Scientist: The target is NrdC, or possibly one domain of it: MSKSPGGTVIYTRTGCPYCTKIKEVYNMNGWTFTEYQLNVQYTRAQFKQEFGPNATFPQVVINGQKMGGCTETVKYLRESKLL

The starting binder is a nanobody: QVQLVEYGGGSVQAGGYLRLSCVASGSISSFNFMGWYRQAPGKERELVASILSDGGTAYADSVKGRFTISRDNAKNTVYLQMNSLKPEDTAVYYCAAHKGLLGGKEYWGQGTQVTVSS

The two are predicted to dock like this:
């Protein structure tokens, strides 16, 4: 079992390949996460307010820290020796 | 501290209906999310229905067309109308809410049992 990166929330939408990718990274390592889906747990207006008007999906938050999207999160995980 | 309390659980036969209420101790107008989850014995808790601050609703595929979520801000209450109940709907139903998108505190009720006999 790989060491967990901590409490993770992944903000997703339908039809989002990078959302699928980061969830696969978590699943393959046995790490849990909370998924919030657009229009299920939050609105587009709330997303833009929180992450900026030009933010894309996914957005990943680990232990309350915004990581950015899939690419930025994978980079963080590798630099932290978790991947 | 907002408290959530569920009402309306009980036992019904398949094909029946129930209406659950979730009453908050404070204003619900500040919550960006309110929803109903359920957990059957030995299963993970699952989202059943949600209602957002803009009025948008979402439903689990297993309940679409049978369940309806609504809210009454004046009564600080969220409802779940459950029609055409099936034995598979048997679970403890929990009301949940949160205010913030990031790190906001989640609020949970104690749950109410729904039992559907065949």
């Amino acid at each position: 079992m790989s060491k967990s990166p901590g409490g993770t929330v992944i903000y997703t939408r339908t039809g989002c390949p990078y959302c699928t990718k980061i969830k696969e990274v978590y699943n393959m390592n046995g790490w849990t996460f909370t998924e919030y889906q657009l229009n299920v747990q939050y609105t587009r207006a709330q997303f833009k307010q929180e992450f900026g008007p030009n933010a894309t999906f996914p957005q990943v938050v680990i232990n309350g820290q915004k990581m950015g999207g899939c690419t930025e999160t994978v980079k963080y995980l590798r630099e932290s020796k978790l991947l | 501290q907002v408290q959530l309390v569920e009402y309306g659980g009980g036992s019904v036969q398949a094909g029946g209906y129930l209406r659950l209420s979730c009453v908050a101790s404070g204003s619900i107008s500040s919550f960006n999310f309110m929803g109903w989850y359920r957990q059957a014995p030995g299963k993970e808790r699952e989202l059943v229905a949600s209602i957002l601050s803009d009025g948008g609703t979402a439903y689990a595929d297993s309940v679409k067309g049978r369940f309806t979520i609504s809210r009454d801000n004046a009564k600080n209450t969220v409802y779940l109308q459950m029609n055409s109940l099936k034995p598979e709907d048997t679970a403890v139903y929990y009301c949940a809410a949160h205010k913030g998108l990031l790190g906001g505190k989640e609020y949970w009720g104690q749950g109410t049992q729904v039992t559907v006999s065949s």

Where do they meet?

Colleague: The site spans the target's loop from Asn39 to Thr43, a helix bearing Gln46, Glu50 and Phe51, and strand residues Tyr11, Tyr36, Val61 and Lys66. Nanobody numbering is sequential. All structures and effects here come from computation, with no experiments behind them.

Scientist: What do the binder swaps Ala58→Tyr in CDR2 and Leu102→Ala in CDR3 do?

Colleague: Ala58 touches target Val40, while Leu102 lies against Tyr11, Glu50, Val61 and Lys66. The predicted effect is positive, making this the working design. Tyr58 still meets Val40. Ala102 trades packing on Tyr11 for a backbone hydrogen bond and adds Phe51, perhaps because a smaller residue lets the loop settle.

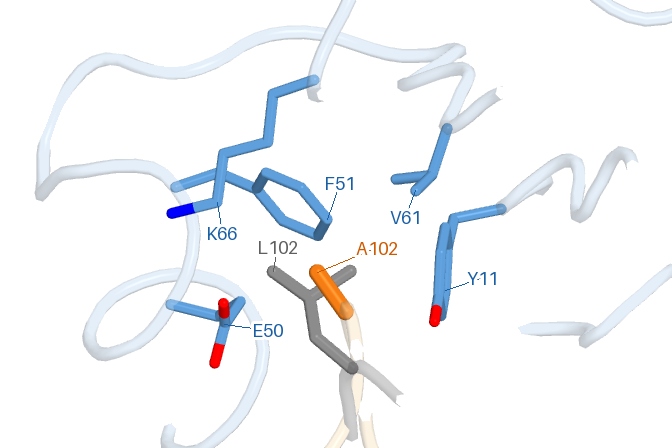
Leu102→Ala, old side chain gray and new orange, with target Tyr11, Glu50, Phe51, Val61 and Lys66 in blue. Each close-up shows one of several predicted models, with close polar atoms joined by dashes; the description keeps to bonds found in a majority of the models.

Scientist: And Phe33→Tyr in CDR1 with Ser50→Thr in CDR2?

Colleague: Phe33 contacts target Val40 and Gln41; Ser50 hydrogen-bonds to Val40's backbone. The modelled interaction gets stronger, so both stay. Thr50 keeps that bond and Tyr33 keeps Gln41, though Tyr33 and binder Leu52 lose Val40. The contacts don't explain the gain.

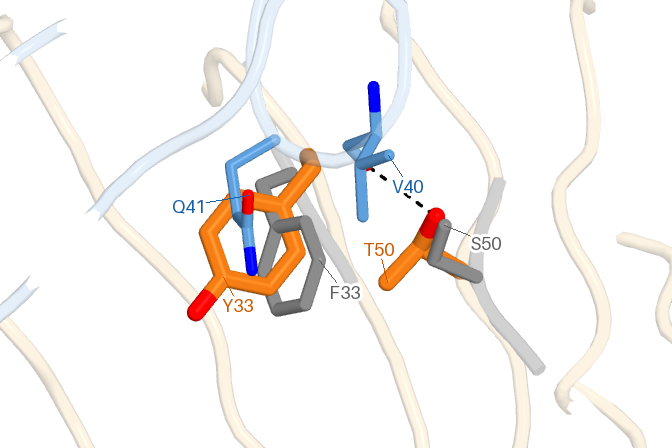
Phe33→Tyr and Ser50→Thr beside target Val40 and Gln41.

Scientist: What about Leu101→Met and Gly103→Arg in CDR3?

Colleague: Leu101 nestles among target Tyr11, Tyr42, Gln46 and Glu50, its backbone bonded to Tyr11. Gly103 has no lasting contact. This variant is superior by the score and becomes the working design. Met101 preserves those contacts, Arg103 grazes Glu50, and binder Glu106 now packs against Tyr36. Methionine's flexibility or arginine's charge might help.

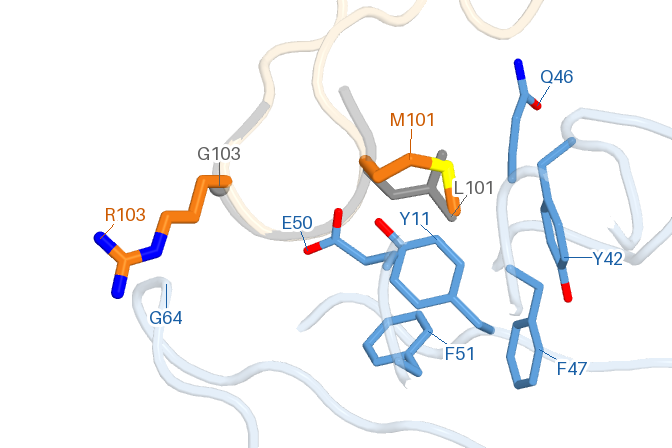
Leu101→Met and Gly103→Arg with target Tyr11, Tyr42, Gln46 and Glu50.

Scientist: Suppose we take Tyr58→Pro and Ala102→Val.

Colleague: Tyr58 rests on target Val40; Ala102 bonds to Tyr11 and touches Glu50 and Phe51. The score is essentially unchanged, so neither is adopted. Val102 reaches more target residues, but Pro58 only skims Asn39 and Val40, and both CDR3 backbone bonds to Tyr11 disappear. Gains and losses may cancel.

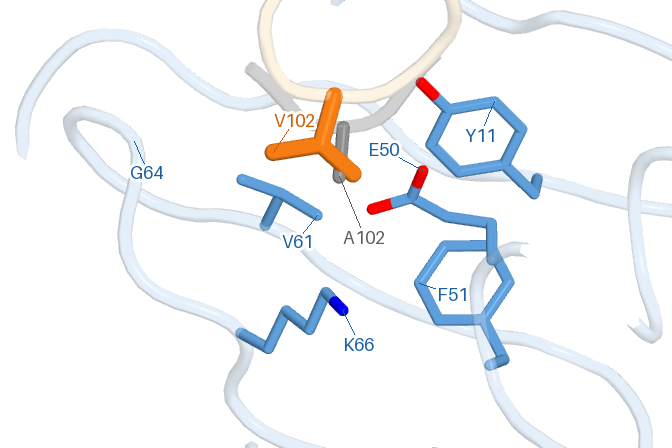
Ala102→Val among target Tyr11, Glu50, Phe51, Val61 and Lys66.

Scientist: How about Tyr33→Lys with Ala102→Tyr?

Colleague: Tyr33 leans on target Gln41, and Ala102 sits by Tyr11, Glu50 and Phe51. The variant is expected to be a much weaker binder, with no reliable placement. Losing the ring at 33 or crowding 102 could be responsible.

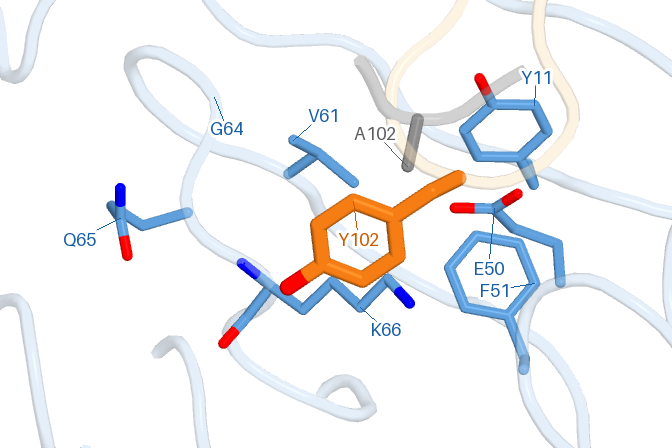
Ala102→Tyr overlaid on the working design's pose, near target Tyr11, Glu50, Phe51 and Lys66.

Scientist: And Phe31→His with Tyr33→Glu, both in CDR1?

Colleague: Phe31 just brushes target Gln46, while Tyr33 covers Gln41. The predicted effect is strongly negative, and the complex is too uncertain to read. Charge may be a poor substitute for the ring at 33, though His31 could contribute.

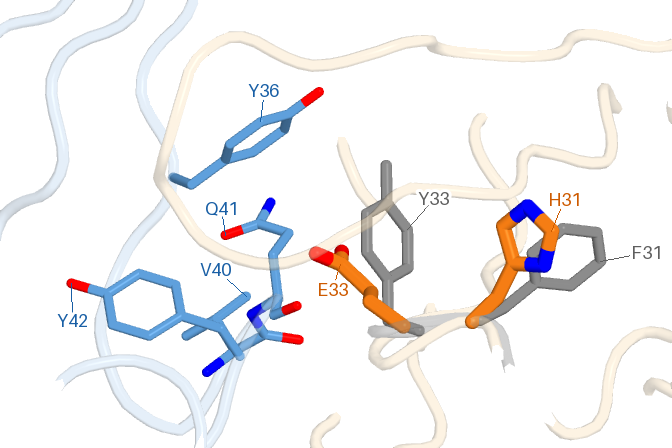
Phe31→His and Tyr33→Glu overlaid on the working design's pose, near target Tyr36, Val40, Gln41 and Tyr42.

Scientist: What happens with Leu52→Ser and Ala102→His?

Colleague: Leu52 in CDR2 spans target Asn39, Gln41, Tyr42 and Thr43; Ala102 adjoins Tyr11, Glu50 and Phe51. By the score, this is far inferior, and no dependable pose emerges. Serine probably covers the target loop poorly, and histidine may be too bulky.

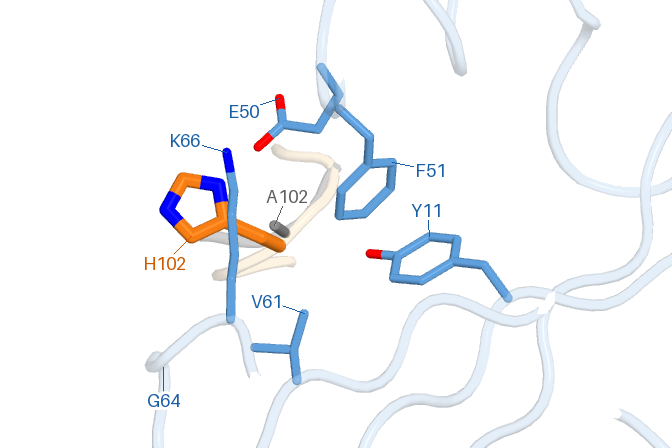
Ala102→His with target Tyr11, Glu50, Phe51, Val61 and Lys66.

Scientist: Consider Tyr58→Val with His98→Ile.

Colleague: Tyr58 contacts target Val40, and His98 in CDR3 contacts Tyr36. The modelled interaction gets weaker. Both replacements keep their partners; binder Asn32 gains a bond to Gln46, but Glu106 stops packing against Tyr36. Aliphatic groups may cover these spots less well than rings.

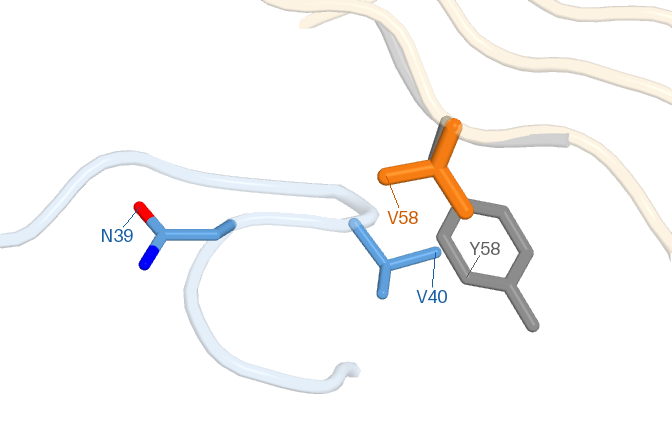
Tyr58→Val beside target Asn39 and Val40.

Scientist: What does Gly100→Lys do by itself?

Colleague: This CDR3 glycine hardly reaches target Glu50. The predicted effect is negligible, and glycine stays. Lysine's contact is equally marginal, so an opposite charge nearby apparently isn't enough.

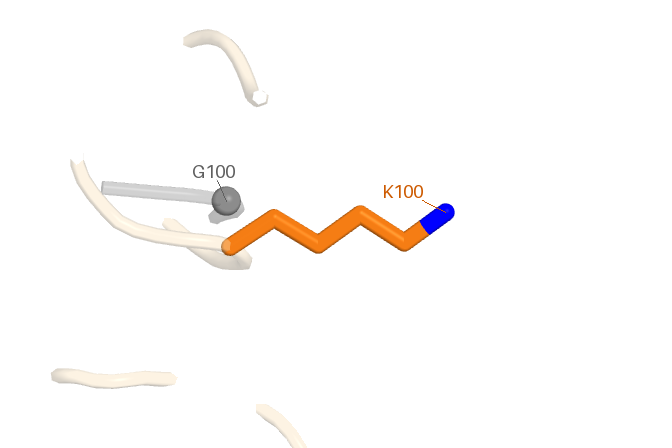
Gly100→Lys, with no target residue close enough to draw.

Scientist: And Thr50→Val?

Colleague: Thr50 lies against target Val40 and hydrogen-bonds to its backbone. We expect a far weaker binder. Valine scarcely touches Val40, and binder Glu106 loses hold of Tyr36. Valine has nearly threonine's shape but lacks the hydroxyl, which points to that hydrogen bond as an anchor.

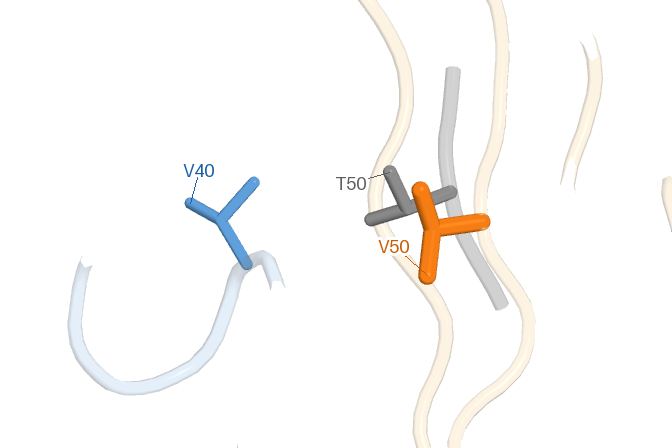
Thr50→Val next to target Val40.

Scientist: How does His98→Arg fare?

Colleague: His98 packs against target Tyr36. Arginine is superior by the score and joins the working design. It retains that packing and hydrogen-bonds to both Tyr11 and Tyr36, although binder Ala102 loses its bond to Tyr11. Its reach and multiple donors likely let it bridge the tyrosines.

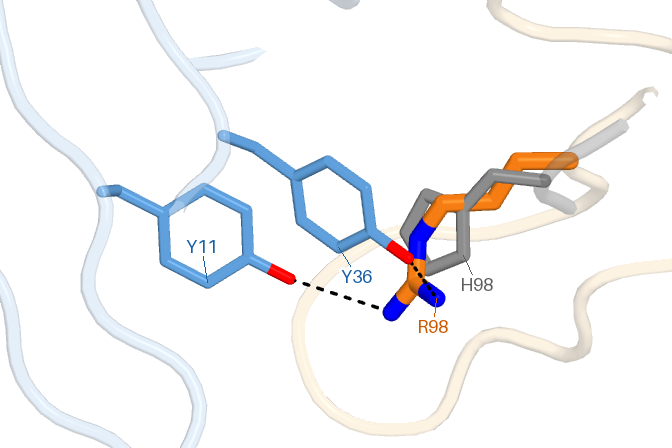
His98→Arg with target Tyr11 and Tyr36.

Scientist: What of Leu52→Glu and Asp54→Glu in CDR2?

Colleague: Leu52 lies along the target's Asn39 to Thr43 loop, and Asp54 touches Thr43. The modelled interaction gets much weaker, leaving no trustworthy arrangement. Burying charge at 52 is a plausible cause, but the swaps can't be separated.

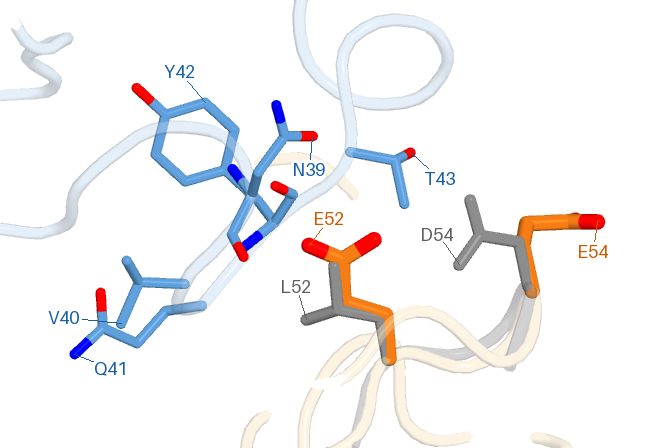
Leu52→Glu and Asp54→Glu overlaid on the working design's pose, along target Asn39 to Thr43.

Scientist: And Leu52→Phe with Glu106→Leu?

Colleague: Leu52 covers that same loop, while Glu106 in CDR3 touches and hydrogen-bonds to target Tyr36. The variant is markedly inferior by the score, its position unresolved. Phenylalanine may not fit, and leucine's side chain cannot make glutamate's bond.

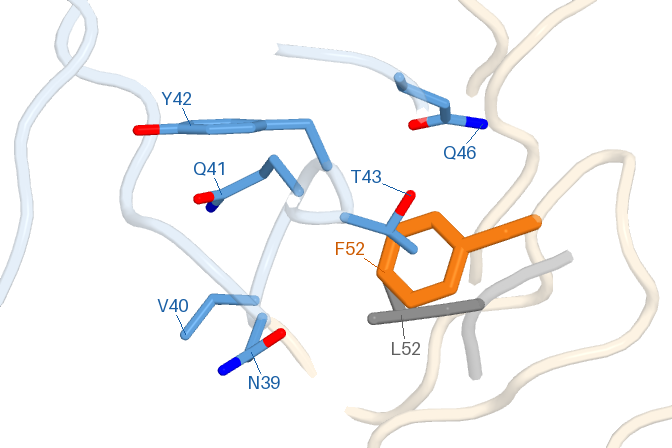
Leu52→Phe by target Asn39 to Thr43 and Gln46.

Scientist: What if Tyr33→His accompanies Tyr58→Val?

Colleague: The tyrosines rest on target Gln41 and Val40, respectively. The predicted effect is sharply negative. Yet both contacts survive, and His33 adds a bond to Gln41's backbone, so the contacts don't account for it. Both variants containing Val58 decline, though neither isolates it.

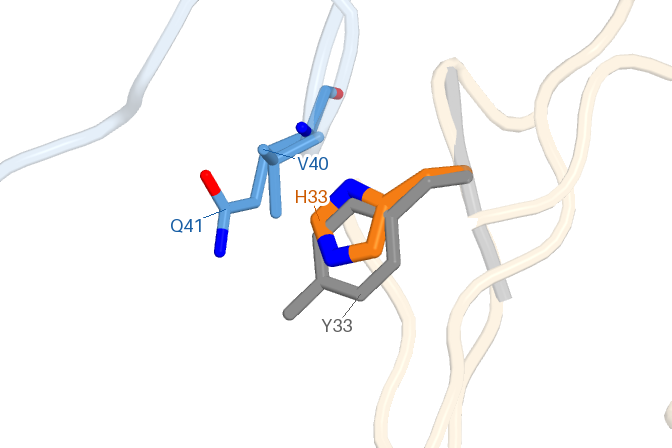
Tyr33→His beside target Val40 and Gln41.

Scientist: How about Met101→Gln alone?

Colleague: Met101 sits among target Tyr11, Tyr42, Gln46 and Glu50, with a backbone bond to Tyr11. Glutamine is expected to give a much weaker binder. It keeps only Glu50, while binder Arg103 picks up Gly64. Glutamine is similar in length, so this tyrosine-lined pocket probably needs a hydrophobic occupant.

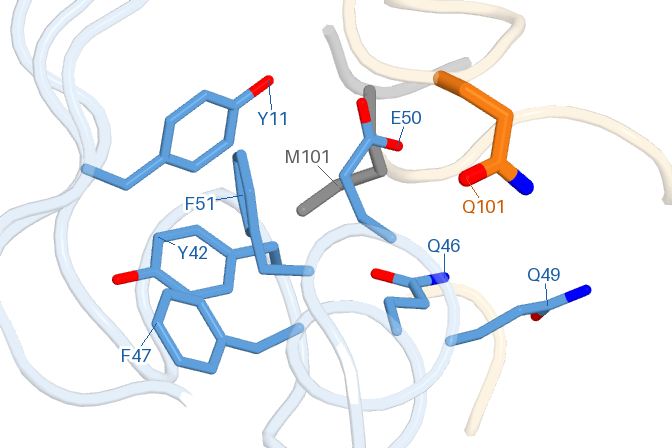
Met101→Gln among target Tyr11, Tyr42, Gln46, Phe47 and Glu50.

Scientist: And Tyr33→Phe with Arg98→Phe?

Colleague: Tyr33 meets target Gln41, and Arg98 bridges Tyr11 and Tyr36. This variant is inferior by the score. The phenylalanines still touch Gln41 and Tyr36, and binder Asn32 bonds to Gln46, but arginine's hydrogen bonds are gone. That is a likely cost, though Tyr33's hydroxyl may matter too.

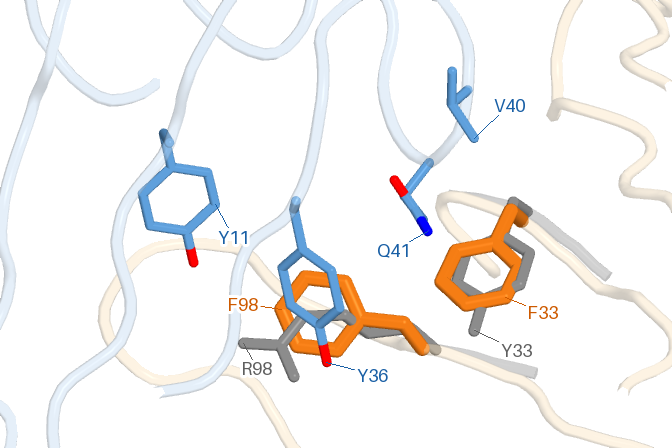
Arg98→Phe and Tyr33→Phe with target Tyr11, Tyr36, Val40 and Gln41.

Scientist: What comes of Ser53→Gly and Ala102→Leu?

Colleague: Ser53 in CDR2 hydrogen-bonds to target Gln46; Ala102 now touches Glu50, Val61 and Lys66. The modelled interaction gets far weaker. Gly53 makes no stable contact, Leu102 adds no partners, and binder Arg98 loses its bond to Tyr11. The missing hydroxyl and the added bulk could both hurt.

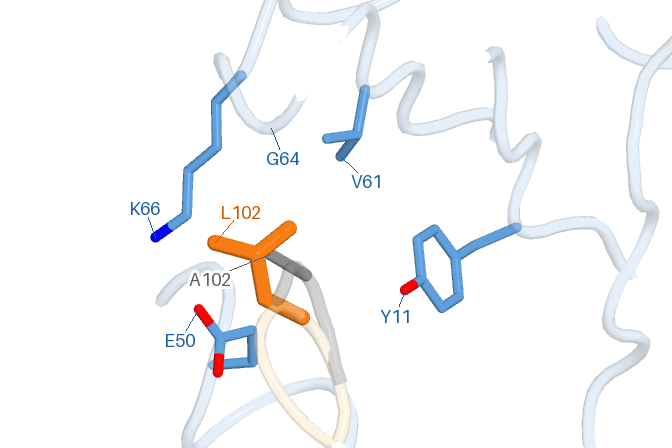
Ala102→Leu near target Tyr11, Glu50, Val61 and Lys66.

Scientist: Which design comes out best overall?

Colleague: The one carrying Phe33→Tyr, Ser50→Thr, Ala58→Tyr, His98→Arg, Leu101→Met, Leu102→Ala and Gly103→Arg. It is far superior to the start by the score, with a confidently predicted interface. Its sequence is: QVQLVEYGGGSVQAGGYLRLSCVASGSISSFNYMGWYRQAPGKERELVATILSDGGTYYADSVKGRFTISRDNAKNTVYLQMNSLKPEDTAVYYCAARKGMARGKEYWGQGTQVTVSS

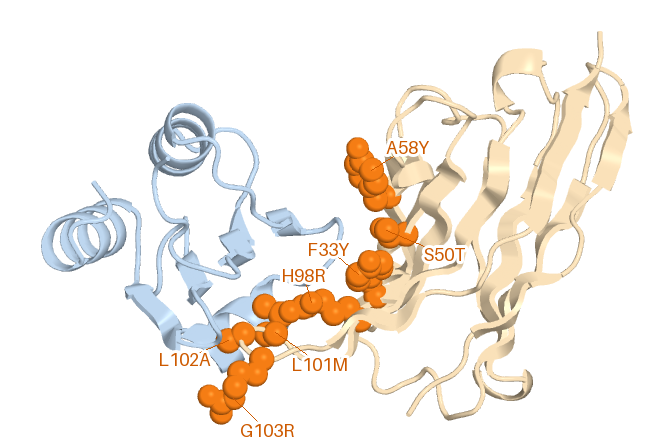
The final complex, target pale blue and binder pale orange, with side chains that differ from the start as orange spheres.

Scientist: So what does this target want from a binder?

Colleague: Single swaps give the clearest evidence. The predictions favor a hydroxyl at binder position 50 for target Val40's backbone, arginine at 98 to bridge Tyr11 and Tyr36, and a flexible hydrophobic chain at 101 between Tyr11 and Tyr42.

Paired swaps more tentatively support tyrosines at binder positions 33 and 58 against target Gln41 and Val40, Leu52 along that loop, Ser53 bonding to Gln46, Glu106 bonding to Tyr36, and a small residue at 102.

The predictions argue against removing the hydroxyl at 50 or putting a polar group at 101 and, less certainly, against charge at 33 or 52 and bulk at 102.